Substitutions in a minibinder against a GatB/YqeY domain-containing protein

Target, a GatB/YqeY domain-containing protein from the Patescibacteria group: MGLESQIEDDLKQATRERDQARVVVLRSVKNSVHNLAIAGKEQGKAVTAADWLKVIRSEIKKRQDAQALYDQGGRPELAAKESAEIKVLGNYLPAAPDAAQVKEQALKFKQDLNLSTPKDMGALTKALLEYFAGAIDGKLAANIAREVLS

Starting binder, 68 residues: SVLAELVRRARRLISSPRIAQEVADTVAVLAGKMTDDQLREAAGKLIRHGMDMTEAEAEARGLIPPNQ

Computed backbone of the complex, before any changes:
């Protein structure tokens, strides 16, 4: 089941339940993917499943930033609303892989992309970040890439 | 200064005056708690967040009160 269909179904359900917080969050994701699709069509790029995950993570990051600023700005009730929306979005993310899972994929990319030297570290790191759709941070990806290419 | 510039930017970029005012008020509180460079970065994030909302969405999030 794809994220697009899942989000569409969940938006319909949230609308029927009059769950406005979920409606707002899910609509924001759809709008962001729609804008990505328009920009990508001009460049001949189709929206992928990885793009949906990247949008979801971007929406989470925006809300994490807002949450921190509302806390500092004396608006903890607004920070709590952002936290609740973050939880809704987090339900669409895959479980974070452990280091062994990342290393296993790194070894597969090393072989499939014929990567063998430290100069290939950027390419391997990028491939890992794209494959895991932001579920891992750049430090972990770079550390694993370095380990695999050494 | 920097606060007045950022308040004007919020009012210019955020189409809803109600949302713009709440963003500006939050930026004003933050101005007393951070350097000018930090304030510019924080305000940019809050303005971008406010630009992405309709009034209905801002009401649902509690950023602005219901219009009643």
């Amino acid at each position: 089941m794809g994220l697009e269909s899942q989000i569409e179904d969940d938006l319909k359900q949230a609308t029927r339940e009059r769950d406005q917080a979920r409606v707002v969050v899910l609509r924001s994701v759809k709008n962001s993917v729609h804008n990505l699709a328009i920009a990508g069509k001009e460049q001949g790029k189709a929206v992928t499943a990885a793009d949906w995950l990247k949008v979801i993570r971007s929406e989470i990051k925006k809300r994490q930033d807002a949450q921190a600023l509302y806390d500092q700005g004396g608006r903890p009730e607004l920070a709590a609303k952002e936290s609740a929306e973050i939880k809704v979005l987090g339900n669409y993310l895959p479980a974070a892989p452990d280091a062994a899972q990342v290393k296993e994929q790194a070894l597969k990319f090393k072989q499939d992309l014929n990567l063998s030297t430290p100069k290939d570290m950027g390419a391997l790191t990028k491939a890992l970040l794209e494959y895991f759709a932001g579920a891992i941070d750049g430090k972990l990806a770079a550390n694993i890439a370095r380990e695999v290419l050494s | 200064s920097v606060l007045a510039e950022l308040v004007r930017r919020a009012r210019r970029l955020i189409s809803s005056p109600r949302i713009a005012q709440e963003v500006a008020d939050t930026v004003a509180v933050l101005a007393g708690k951070m350097t000018d460079d930090q304030l510019r970065e924080a305000a940019g994030k809050l303005i971008r967040h406010g630009m992405d909302m309709t009034e209905a969405e801002a009401e649902a999030r509690g950023l602005i009160p219901p219009n009643q």

The site was mostly helical. On the target, L69, Y70, Q72 and G73 formed an uncharged patch flanked by K62, D65, R75, E82 and E85, with V24 on another helix. The binder met this surface mainly through its second and third helices. All structures and effects on binding described here were computed, not measured. Each round altered the best design so far, the incumbent, which at first was the starting binder.

Round 1 tried L30→I, and predicted binding was on par with the incumbent's. On the binder's second helix, leucine had rested against target L69, Q72 and G73, while isoleucine reached only Q72. A similarly sized hydrophobic side chain apparently sufficed despite the narrower contact. L30 stayed.

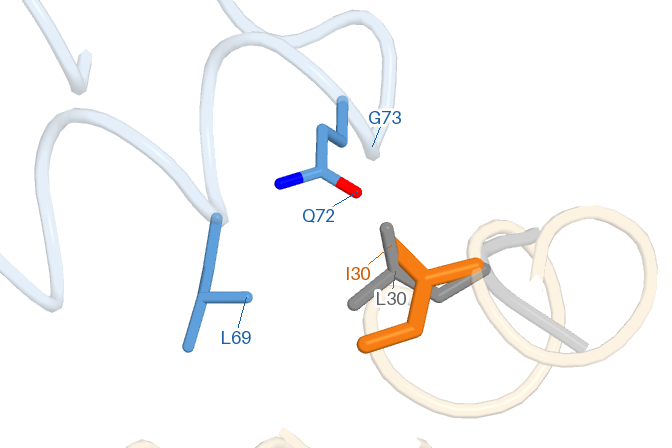
L30→I beside target L69, Q72 and G73, with the old side chain gray, the new one orange and target residues blue. Throughout, dashed lines are the polar contacts of just the one model drawn; some don't hold up in repeat predictions, and the text doesn't count them.

Round 2 combined K45→S and E57→D, and the variant was predicted to bind about as well. Both sat on the third helix. Serine gave up the lysine's salt bridge to target D65 and only grazed D65 and L69. Aspartate kept the contact with target V24 and added a salt bridge to R27. A loss and a gain may have cancelled, or both may have mattered little. Neither was kept.

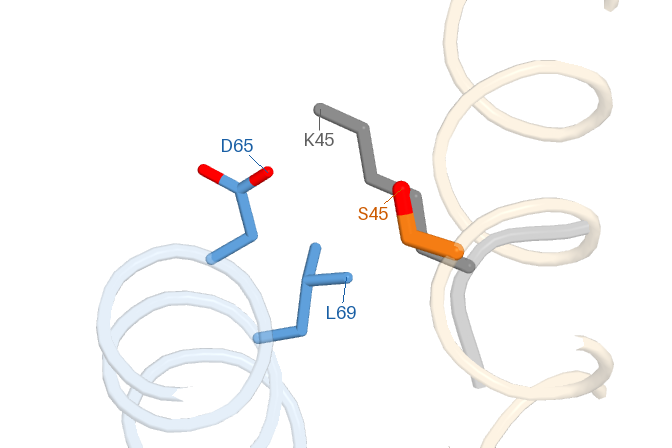
K45→S with target D65 and L69.

In round 3, the computed outcome of A42→I was a large loss of binding. The alanine, on the third helix, had lain against target L69, and the variant could not be placed reliably on the target. The likely reading was that a branched side chain needed more room than this spot offered.

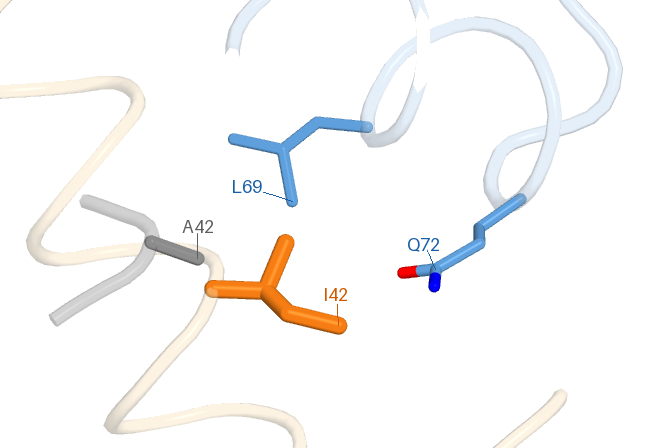
A42→I near target L69 and Q72.

Round 4 paired A42→M with R61→Y, and the variant seemed, in the model, to bind far less strongly. No dependable pose emerged. Methionine again added bulk beside target L69, while tyrosine, late in the third helix, removed the charge that had paired with target E85. Either could have been responsible, although the arginine had also sat unfavorably near target R63.

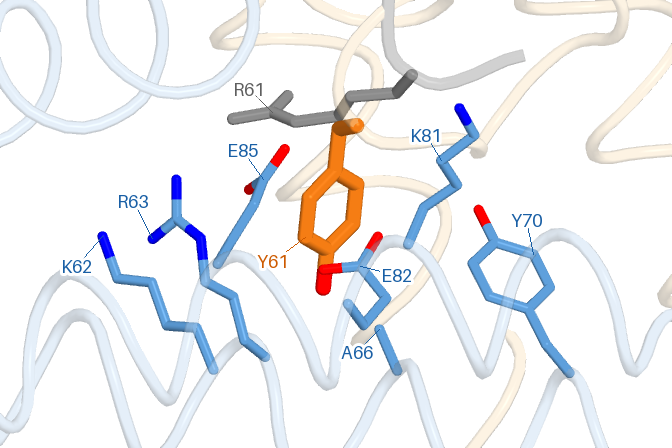
R61→Y laid onto the earlier design's pose, with target residues including R63, E82 and E85.

Round 5 brought L30→E and K45→R, and this binder underperformed the incumbent by a wide predicted margin. Its position on the target was uncertain. Glutamate put a charge where leucine had covered target L69, Q72 and G73, and arginine changed the shape of the partner for target D65. This round alone could not divide the blame.

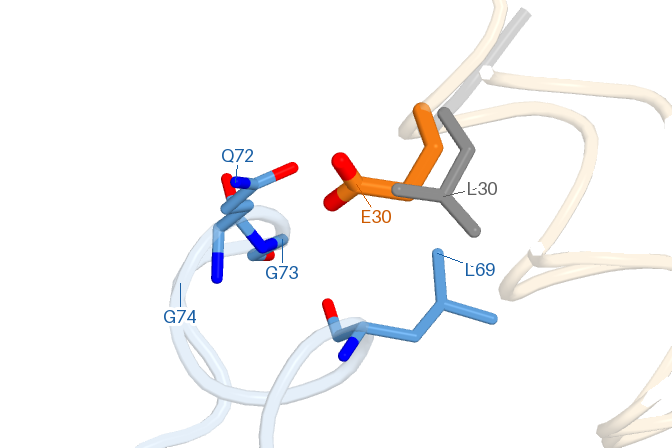
L30→E near target L69, Q72, G73 and G74.

Round 6, with T26→I and L46→Y, showed much poorer modelled binding. T26, on the second helix, had touched target Y70, and L46, on the third, had nestled against L69 and Y70. Both replacements were larger, so crowding around Y70 was plausible, but there was no trustworthy complex in which to check it.

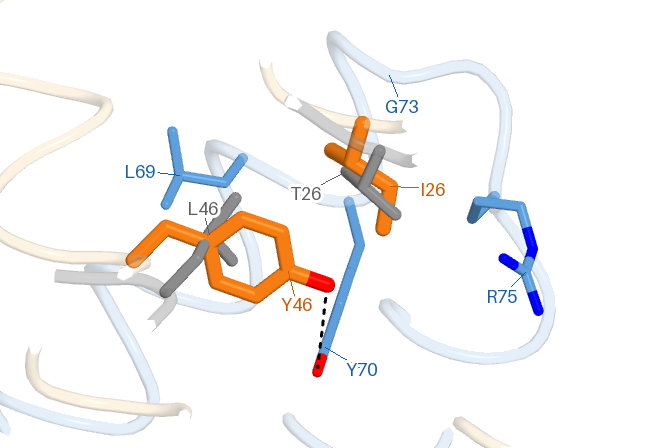
L46→Y and T26→I around target L69, Y70, G73 and R75.

Round 7 tested L46→F alone, and binding was expected to be far weaker. Again the binder found no settled placement. Phenylalanine is hydrophobic like leucine and lacks tyrosine's hydroxyl, which suggested that the space against target L69 and Y70 was selective for shape and ill suited to a rigid ring.

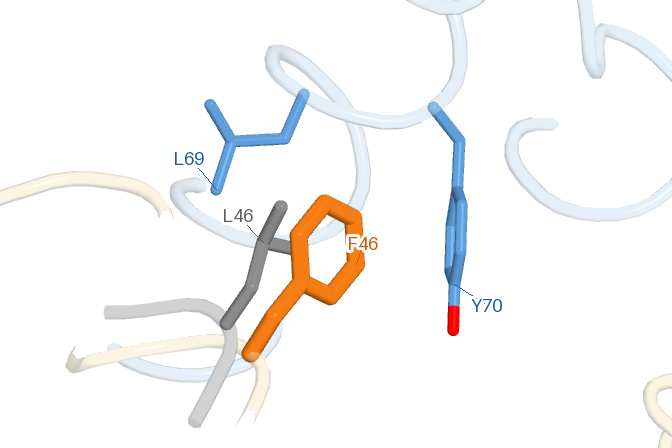
L46→F with target L69 and Y70.

Round 8 combined L46→T and L63→F, and the variant was predicted to bind much worse. The model gave no convincing arrangement. Threonine offered target L69 and Y70 a shorter, more polar side chain, while phenylalanine enlarged a loop residue that had leaned on target L78. The effects were not separable, but every variant lacking L46 had now fared badly.

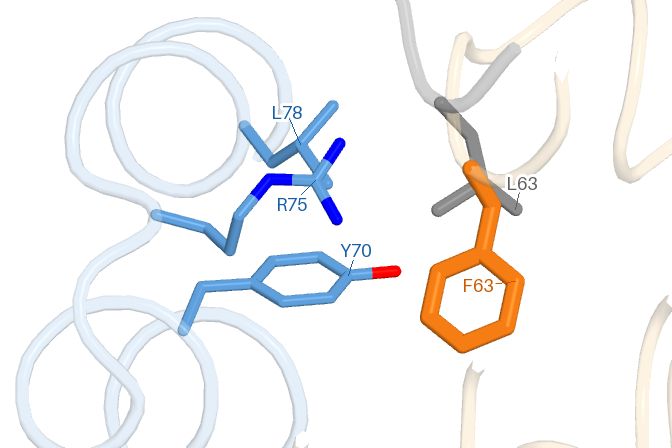
L63→F near target Y70, R75 and L78.

In round 9, the predicted outcome of K45→R alone was a large loss of binding. Arginine preserved the salt bridge to target D65 and the contact with L69, but came close to the positive target K61, and binder H49 no longer lay against target E82. Charge repulsion was a reasonable explanation, and would fit the milder result with uncharged serine in round 2. This substitution could by itself have accounted for round 5.

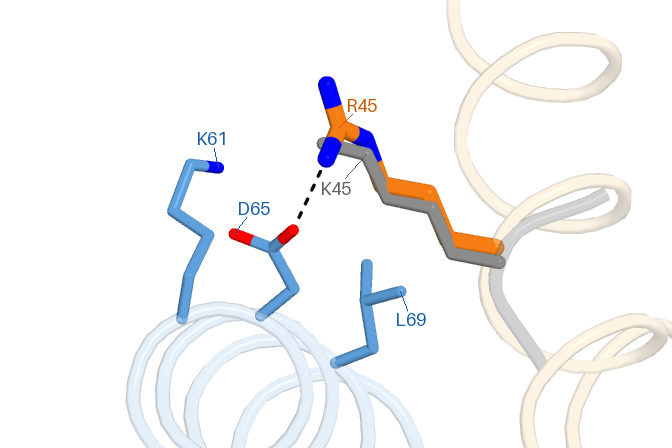
K45→R with target K61, D65 and L69.

Round 10 tried L30→N, which appeared in the model to bind less strongly than the incumbent. Asparagine touched target L69 and hydrogen-bonded to its backbone, but left Q72 and G73. Binder K45 also slipped off L69, while H49 picked up target K62. Since isoleucine had been tolerated with reduced contact, the cost probably lay in losing hydrophobic character, which the hydrogen bond did not repay.

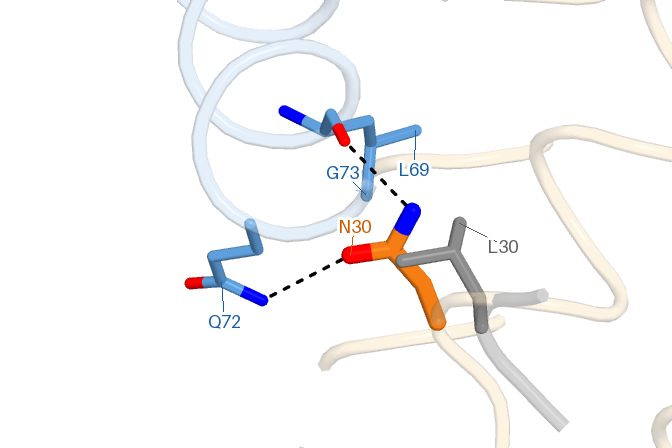
L30→N with target L69, Q72 and G73.

In round 11, the binder with V29→H was predicted to underperform the incumbent. Histidine, on the second helix, met target G73 as valine had. Elsewhere, binder L30 lost target L69, H49 lost its close fit against E82, and D52 lost its salt bridge to K62. The ring may have nudged the binder out of register.

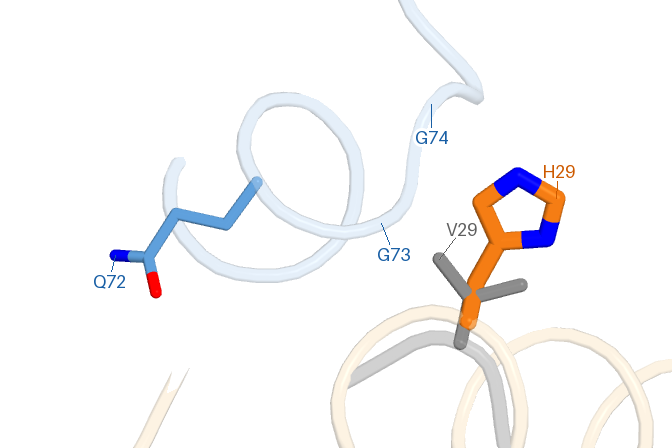
V29→H near target Q72, G73 and G74.

Round 12, D52→T, showed poorer computed binding. The third-helix aspartate had formed a salt bridge with target K62, whereas threonine made no lasting contact, and binder H49 again eased away from target E82. A negative charge facing K62 therefore seemed useful. The starting binder remained the incumbent.

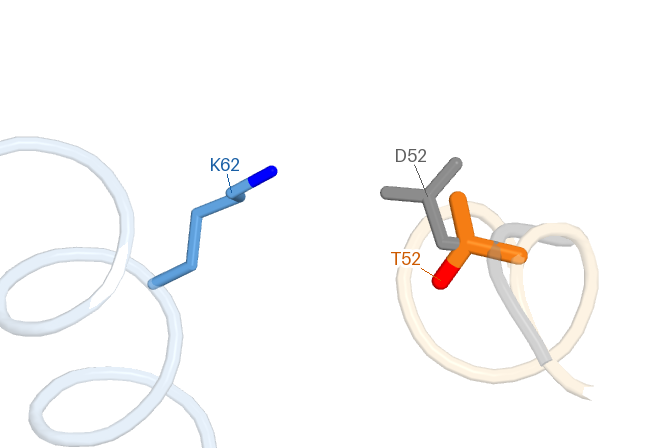
D52→T with target K62.

Round 13 paired V29→I with L30→E, and binding was expected to be far weaker. The complex could not be modelled with confidence. Isoleucine added a little bulk over target G73, and glutamate again replaced the leucine covering L69, Q72 and G73. Given the asparagine result, the cost of burying a charge was the stronger suspicion, though L30→E was never tried alone.

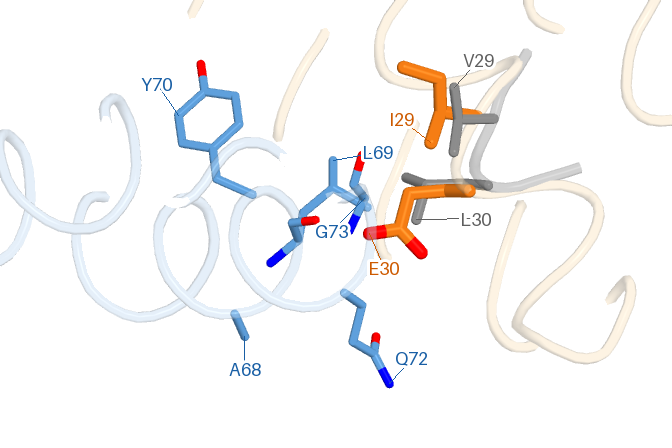
L30→E and V29→I near target L69, Y70, Q72 and G73.

Round 14 combined V29→Q and E57→S, and the variant was predicted to bind better. Glutamine only brushed target G73, serine kept the contact with V24, and binder R61 gained a salt bridge to target E82. That new pairing may have helped, as may removing a charge beside hydrophobic V24, but neither substitution could be credited separately. Both were carried forward in the new incumbent.

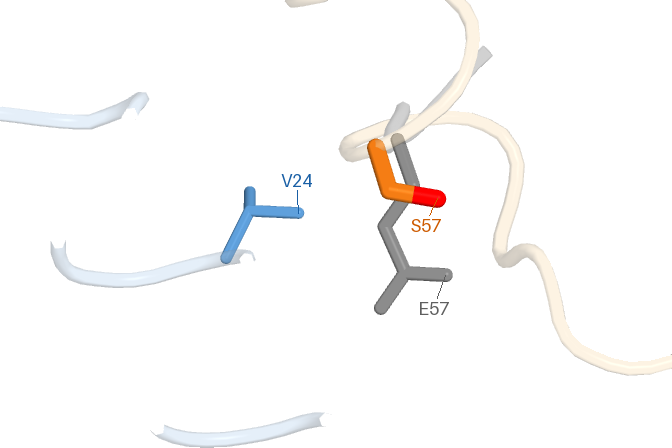
E57→S with target V24.

In round 15, the computed outcome of M53→R was a large gain in binding. The third-helix methionine had scarcely reached target Y70. Arginine formed salt bridges with target E82 and E85, which presumably outweighed its nearness to the positive R63 and K81. The pose also shifted. Binder E22 settled against target L78, Q29 against G73 and L46 against A66, while K45 left L69, S57 left V24 and H49 lost its side-on contact with E82. A long, positive side chain seemed well suited to the acidic pair, and this variant became the incumbent.

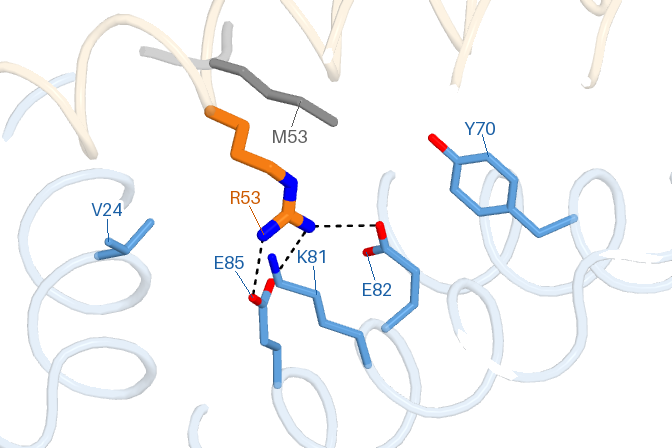
M53→R with target V24, Y70, K81, E82 and E85.

Round 16 tried A42→S, which seemed in the model to bind about as strongly as the new incumbent. Serine kept the contact with target L69, and binder A60 gained one with V24. Set beside the isoleucine and methionine variants, this suggested that small size mattered more than hydrophobicity here. A42 stayed.

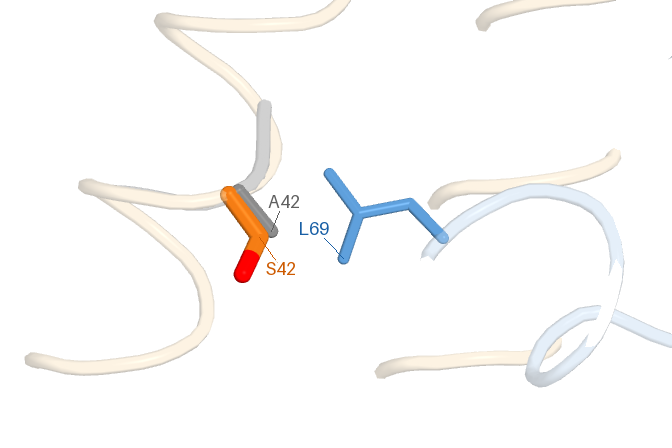
A42→S with target L69.

Round 17 brought L30→V and A56→F, and the binder fell far short of the incumbent in prediction. No reliable pose was found. The third-helix alanine had been tucked against target V24, R27 and S28, where a phenyl ring would plausibly clash. Valine also shortened the side chain facing target L69, Q72 and G73, so the cause remained unresolved.

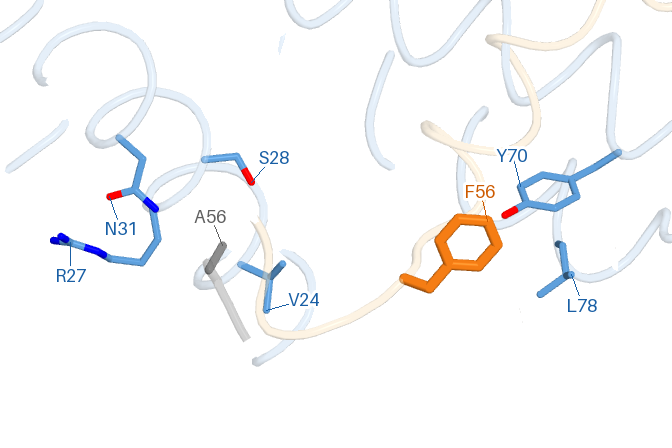
A56→F laid onto the earlier design's pose, with target residues including V24, R27 and S28.

Round 18, E59→L, showed much poorer predicted binding, and the binder's placement became doubtful. The third-helix glutamate had made a salt bridge to target R27 and a hydrogen bond to N31. Leucine could supply neither, so this polar part of the target apparently needed a polar, probably acidic, partner.

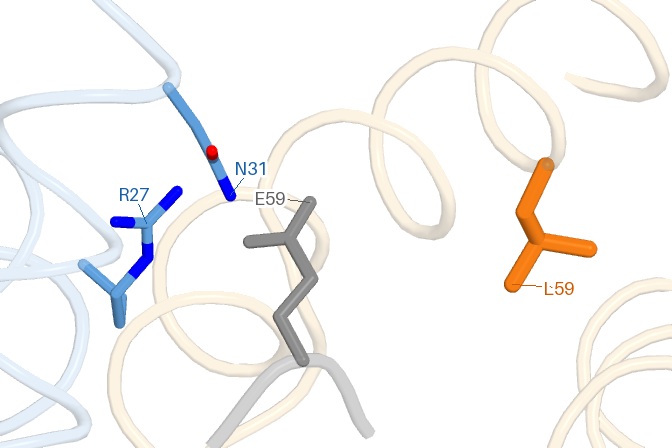
E59→L laid onto the earlier design's pose, with target R27 and N31.

Round 19 paired E22→D with N67→L, and binding was expected to match the incumbent's. On the second helix, aspartate kept the contact with target L78 and added a salt bridge to R75. In the terminal loop, leucine touched target R18 where asparagine had touched H34. The new contacts brought no clear net benefit, and neither substitution was kept.

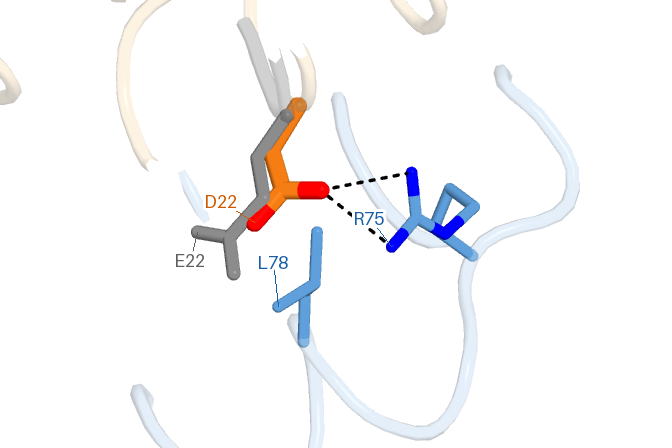
E22→D with target R75 and L78.

The best design overall was the round 15 variant, carrying V29→Q, M53→R and E57→S. It had a confidently modelled interface and was predicted to bind far better than the starting binder.

Final binder: SVLAELVRRARRLISSPRIAQEVADTVAQLAGKMTDDQLREAAGKLIRHGMDRTEASAEARGLIPPNQ

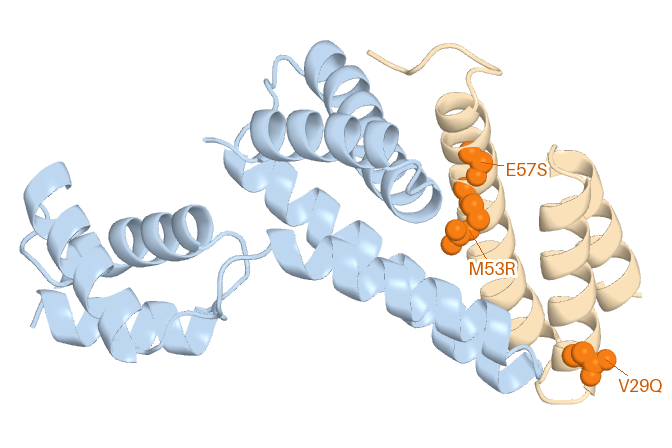
The whole final complex, with the target pale blue, the binder pale orange and side chains that differ from the start as orange spheres.

Taken together, the predictions favored a closely fitted hydrophobic center with matched charges around it. The center was binder L46 against target A66, L69 and Y70, supported by T26 against Y70 and by leucine or isoleucine at 30 over the L69, Q72 and G73 patch. Position 42 suited a small residue, alanine or serine. Position 56 probably did too, though that evidence came from a paired substitution.

Around the center, the models favored arginine at binder position 53 for target E82 and E85, aspartate at 52 for K62, and glutamate at 59 for R27 and N31. Lysine suited position 45, opposite target D65, much better than arginine. Binder H49 and K33 retained hydrogen bonds to target E82 and the Q72 backbone, but were never varied. Q29 and S57 were supported only as a pair.

The predictions argued against aromatic rings at binder position 46, bulk at 42, polar or charged residues at 30, histidine at 29, and removing the acids at 52 and 59. An added salt bridge did not guarantee improvement. The clearest predicted gain came from turning a residue that hardly touched the target into a partner for its acidic pair.